# Substitutions in a minibinder against a Sulfobacillus guanylyltransferase

## The starting design

The starting design was a helical minibinder of 63 residues, set against a probable molybdenum cofactor guanylyltransferase from Sulfobacillus. Every structure and outcome described here reflects a computed view of the interface, and none was measured in a laboratory.

Target sequence: MEPIIDGVVLAGGQSSRMGKDKTQLSLPSGMRLIDRAVLLLQTVVNGQLWISRPWNYTTPGDNDLLDIEPFEGPLSGIARAMTSSHADFLAVMAVDLPNLPMDFYQRFKPYLSPHVEAILPQSARHRQPLAGFWSTHLVSDLIGFRQMGGRKVDTFLNRHTVKWVPVPDAWLSNVNTPREWQSWLDHQERD

Starting binder sequence: MTEKEENIALLAKSMGMTLEEAAEFHEKYGLNKNLVRYMRNTPGIKELLKTPEFQALRRKYER

The binder lay across the target helix that carries Asp35, Val38, Leu39, Gln42 and Thr43. From the binder's first helix, Met15 rested on target Asp35 and Leu39, while Met17 in the following loop touched target Met31. The second helix supplied two aromatic rings: Phe25 against target Leu39, Thr43 and Met102, and Tyr29 against target Thr43, Asp103 and Gln106.

Further along the binder, the loop residue Asn32 hydrogen-bonded to target Gln42. In the third helix, Asn34 bonded to the backbone of target Gly47, and Leu35 leaned on target Leu39 and Gln42. Binder Tyr38, one turn later, covered target Val38 and hydrogen-bonded to target Asp35.

Each step below made one substitution in the binder and was compared with the baseline, meaning the best design up to that point.

## Step 1: L49E

With L49E, predicted binding was essentially unchanged. Binder position 49 lay in the fourth helix, where neither leucine nor glutamate kept a lasting contact with the target. That distance probably explains why trading a hydrophobic side chain for a charged one mattered so little. The starting design remained the baseline.

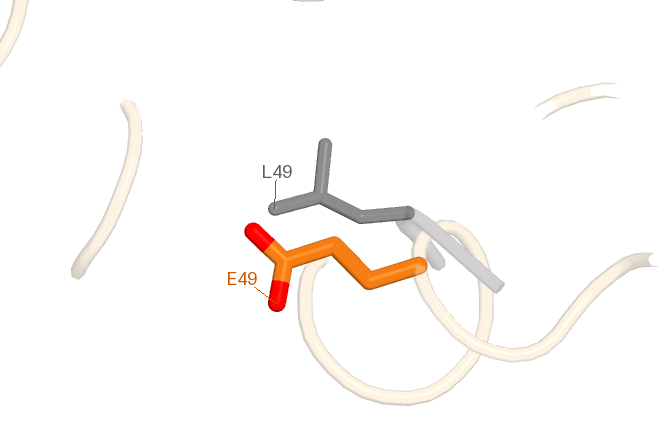
L49E is shown with the old binder laid onto the new pose, the old side chain gray and the new one orange; target residues, blue in close-ups, are too distant to appear. In every panel, a dashed line is a polar contact in that particular model; the text follows the consensus of the predictions, so the two can differ.

## Step 2: N32R

The N32R variant was predicted to bind more weakly. Binder Asn32 had made a hydrogen bond from its loop to target Gln42, and with arginine there the binder could not be placed reliably. Arginine can also donate hydrogen bonds, but it is much longer and may not have suited a partner so close by. Asn32 was kept.

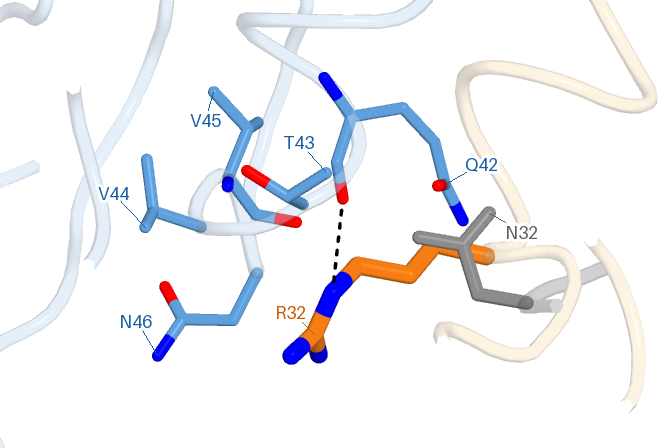
N32R is shown beside target Gln42, Thr43, Val44, Val45 and Asn46.

## Step 3: N32S

N32S also weakened predicted binding. The variant had no dependable pose, so the contacts of its serine were unknown, though a shorter side chain may have failed to reach target Gln42. Since a longer and a shorter polar residue both lost ground, the reach and amide geometry of asparagine seemed to matter more than polarity alone. The baseline stood.

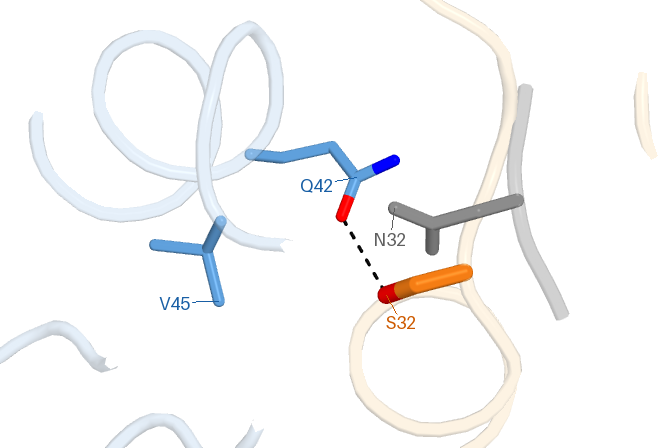
N32S is shown with target Gln42 and Val45.

## Step 4: F25L

F25L gave a design that was expected to bind more weakly. In the binder's second helix, Phe25 had spanned target Leu39, Thr43 and Met102, whereas the leucine variant's position on the target was uncertain. Leucine is hydrophobic too, but it is smaller and branched, and plausibly covered this largely nonpolar patch less well than a flat ring. The substitution was dropped.

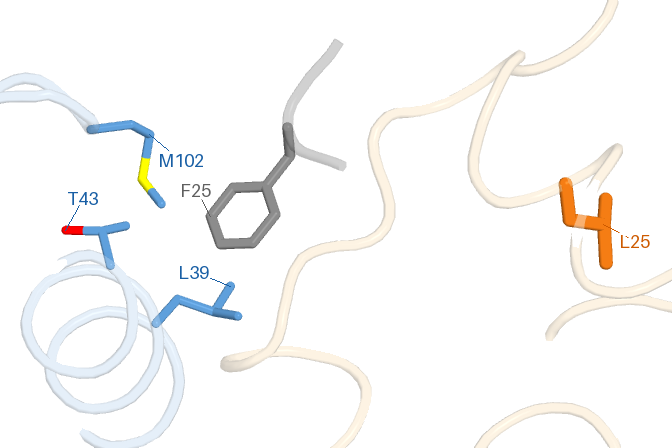
F25L is shown with the variant laid onto the earlier design's pose, near target Leu39, Thr43 and Met102.

## Step 5: Y38F

Predicted affinity fell with Y38F. Binder Tyr38, in the third helix, had both touched target Val38 and hydrogen-bonded to target Asp35. Phenylalanine retains the ring and lacks only the hydroxyl, yet no trustworthy arrangement of the complex emerged. This suggested that the bond from hydroxyl to carboxylate helped to position the binder, and tyrosine stayed.

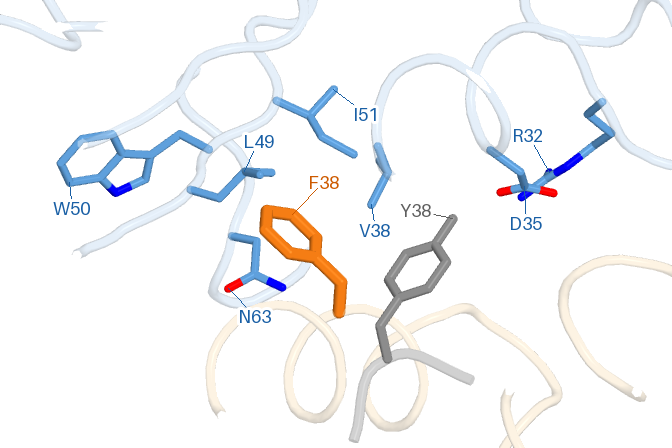
Y38F is shown among target residues including Arg32, Asp35, Val38 and Ile51.

## Step 6: I45G

After I45G, the binder was predicted to bind more tightly. Neither isoleucine nor glycine at this position in its fourth helix made steady contact with the target. The gain appeared elsewhere, as binder Tyr38 now pressed against target Asp35 as well as hydrogen-bonding to it.

Glycine usually destabilizes a helix, but removing a branched side chain near the start of this one may have let neighboring parts of the binder settle differently. I45G was carried forward into the baseline.

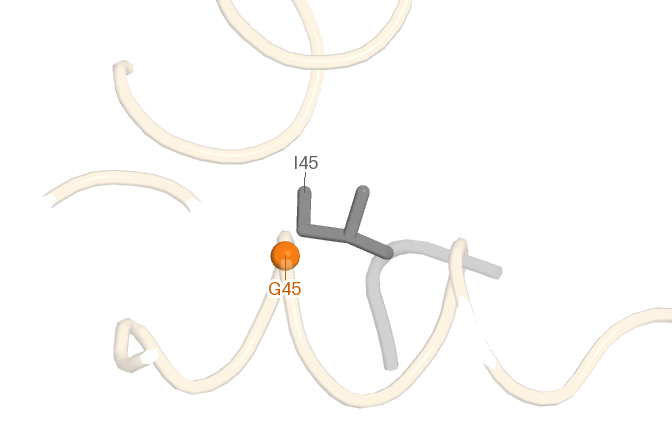
I45G is shown with no target residue near enough to be drawn.

## Step 7: Y29G

Y29G was predicted to make binding far weaker. In the baseline, Tyr29 at the end of the binder's second helix lay against target Thr43 and Gln106. Glycine offers no side chain to cover that surface, and the variant lacked a well-defined binding mode. Lost packing was the likely cause, perhaps compounded by a looser backbone. Tyr29 was retained.

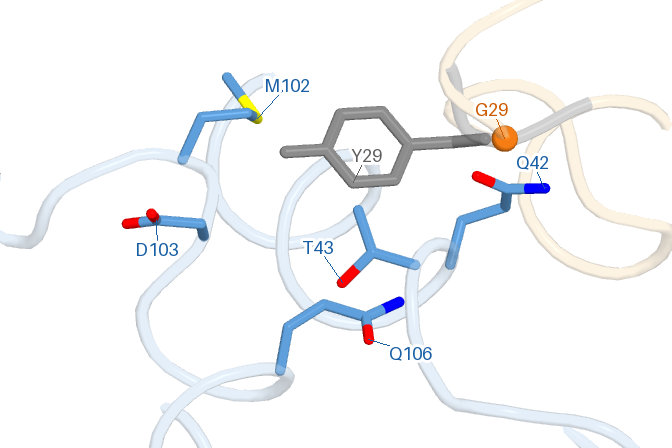
Y29G is shown superimposed on the earlier design's pose, with target residues including Thr43, Asp103 and Gln106.

## Step 8: Y29R

The Y29R design was likewise expected to bind much more weakly, and was set aside. It could not be positioned with confidence, so there was no evidence that arginine took over the contacts with target Thr43 and Gln106. Size alone therefore seemed insufficient: a flexible, charged chain is a poor copy of a rigid aromatic face.

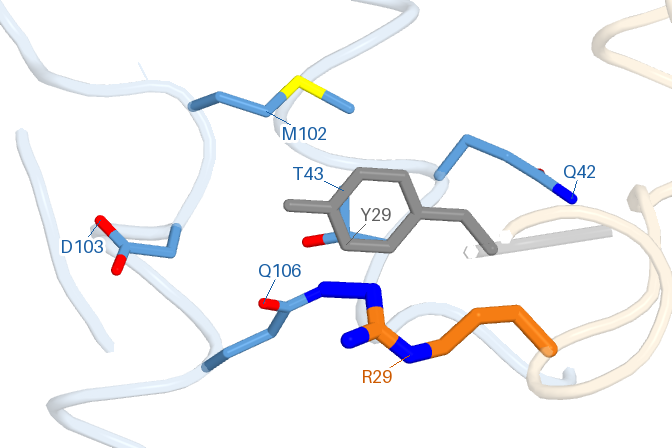
Y29R is shown with target Gln42, Thr43, Met102, Asp103 and Gln106.

## Step 9: N7E

N7E led to tighter predicted binding. Position 7, in the binder's first helix, had no persistent target contact before or after, but binder Tyr38 acquired a hydrogen bond to target Arg32. Glutamate favors helices more than asparagine does, so a steadier first helix is one possible explanation, although the contacts did not establish it. The baseline now carried both N7E and I45G.

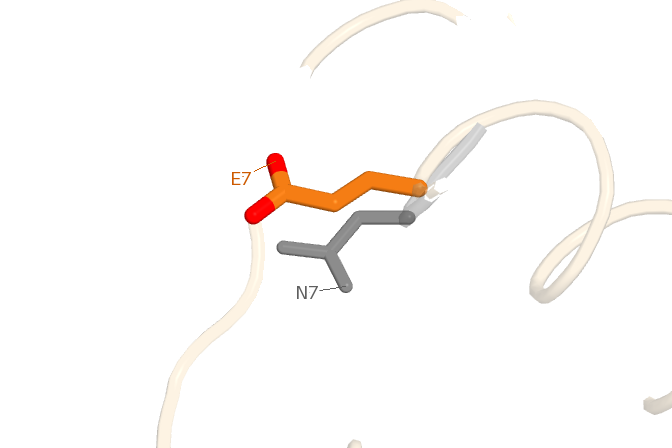
N7E is shown without target residues, as none lies close enough.

## Step 10: K50D

With K50D, the design was predicted to bind far more tightly. This loop position of the binder did not steadily engage the target as either lysine or aspartate. Elsewhere, however, binder Gly16 formed a hydrogen bond with target Met31, backbone to backbone, and binder Pro43 came to rest on target Arg32.

Both contacts involved the target loop just before the central helix of the site. Reversing the charge may have shifted the binder's local conformation or eased its approach to the positive target Arg32, but any such effect was indirect. K50D joined the baseline.

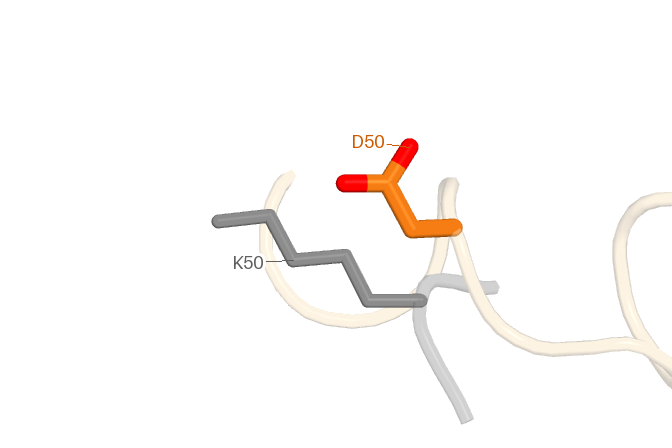
K50D is shown with no target residue within drawing distance.

## Step 11: P43Y

Computed affinity dropped sharply with P43Y. Pro43, at the start of the binder's fourth helix, had been lying against target Arg32, and the tyrosine variant found no convincing placement. Proline is compact, restricts the backbone and often suits the first turn of a helix. Tyrosine may have removed that restraint, crowded the target loop, or both. The baseline kept its proline.

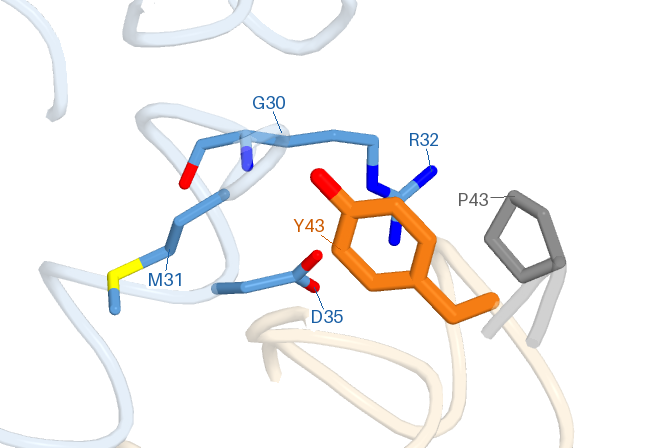
P43Y is shown overlaid on the earlier design's pose, beside target Gly30, Met31, Arg32 and Asp35.

## Step 12: Y38M

Y38M produced a binder predicted to bind much more weakly. By this stage, binder Tyr38 packed against target Asp35, Val38 and Ile51 and still hydrogen-bonded to Asp35, though no longer to Arg32. The methionine variant's pose was too uncertain to interpret.

Methionine supplies nonpolar surface but has neither ring nor hydroxyl. Together with Y38F, the result suggested that this site called for packing and a hydrogen-bond donor in the same side chain. Tyr38 was left in place.

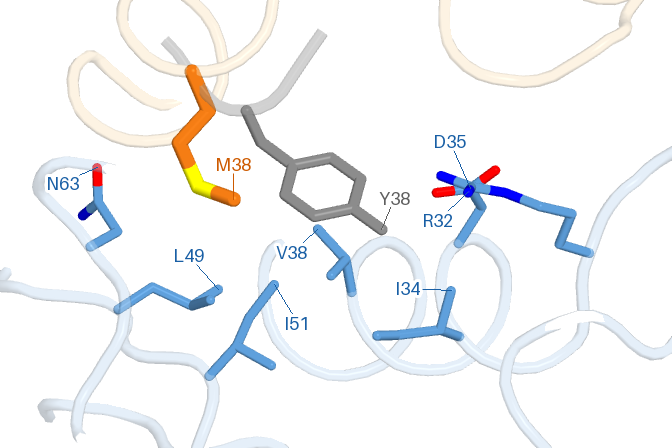
Y38M is shown among target residues including Asp35, Val38 and Ile51.

## Step 13: Y29Q

For Y29Q, the prediction was far weaker binding, and the baseline did not change. Binder Tyr29 had still covered target Thr43 and Gln106, while glutamine yielded no reliable complex. An amide could in principle hydrogen-bond to those polar residues. The losses with glycine, arginine and glutamine instead pointed to a need for the broad packing surface of the ring.

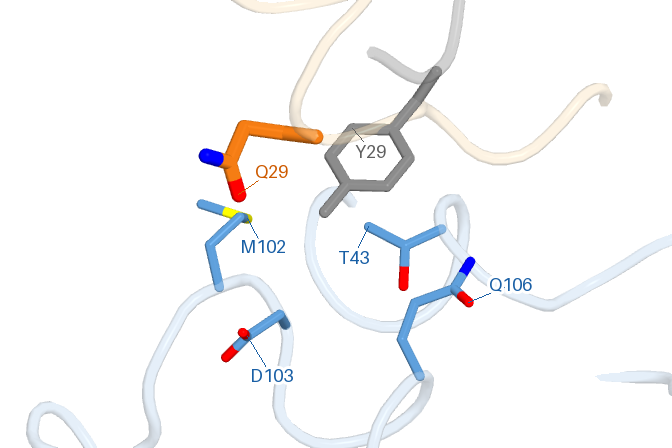
Y29Q is shown laid onto the earlier design's pose, with target Thr43, Met102, Asp103 and Gln106.

## Step 14: F25Y

The F25Y variant was predicted to bind more weakly. Binder Tyr25 preserved the contacts with target Leu39, Thr43 and Met102 and even added a hydrogen bond to the backbone of Leu39, so the contacts alone did not explain the loss. One possibility is that stripping water from a hydroxyl in this mostly nonpolar patch cost more than the new bond returned. Phe25 remained.

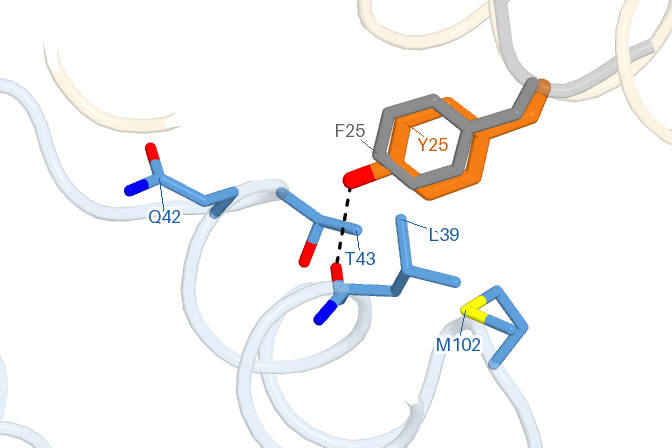
F25Y is shown with target Leu39, Gln42, Thr43 and Met102.

## Step 15: E21D

E21D greatly weakened predicted binding and was not adopted. Glu21, in the binder's second helix, had only grazed target Ser29 and Met31, yet the aspartate variant had no secure pose. Such light contacts did not account for so large an effect. Aspartate keeps the charge but is shorter and less favorable within a helix, so it may have disturbed the binder's own structure.

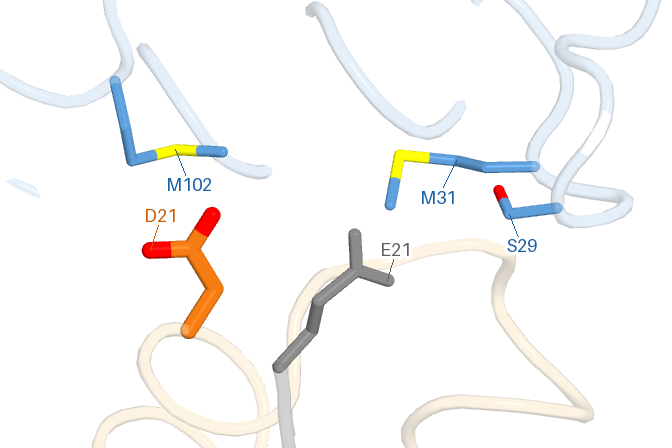
E21D is shown superimposed on the earlier design's pose, near target Ser29, Met31 and Met102.

## The final design: N7E, I45G and K50D

The best design overall was the baseline reached in step 10. It was predicted to bind far more tightly than the starting design, and its interface was modelled with confidence.

Final binder sequence: MTEKEEEIALLAKSMGMTLEEAAEFHEKYGLNKNLVRYMRNTPGGKELLDTPEFQALRRKYER

The original core of the interface persisted, with additions around its edges. Binder Gly16 hydrogen-bonded to target Ser29 and Met31, and binder Pro43 met target Arg32. Binder Met17 also reached target Leu39, binder Asn34 touched target Leu49, and binder Arg37 hydrogen-bonded to target Asn63.

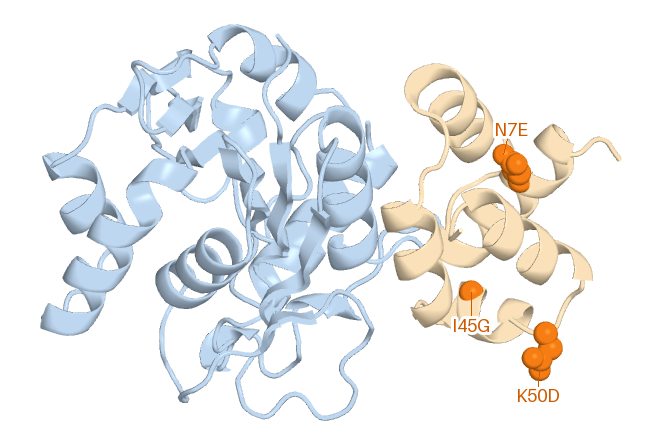
The whole final complex is shown with the target pale blue, the binder pale orange, and the side chains changed by N7E, I45G and K50D as orange spheres.

## What this target wants from a binder

The predictions favored nonpolar cover around target Leu39, supplied by binder Met15, Met17, Phe25 and Leu35. Of these, only position 25 was varied, and phenylalanine was preferred to both leucine and tyrosine. They also favored tyrosine at binder position 29 against target Thr43 and Gln106, asparagine at 32 paired with target Gln42, and tyrosine at 38, with its ring on target Val38 and Ile51 and its hydroxyl at target Asp35. Beside the target loop, the preferred design used the backbone of binder Gly16 and a compact proline at 43.

The changes to avoid, by these predictions, were removing those rings, deleting the hydroxyl at binder position 38 or adding one at 25, altering the reach of Asn32, and shortening Glu21. Every predicted gain came from a binder position without steady target contact: glutamate at 7, glycine at 45 and aspartate at 50. The favored approach was to preserve the contacting side chains and adjust the scaffold that presents them.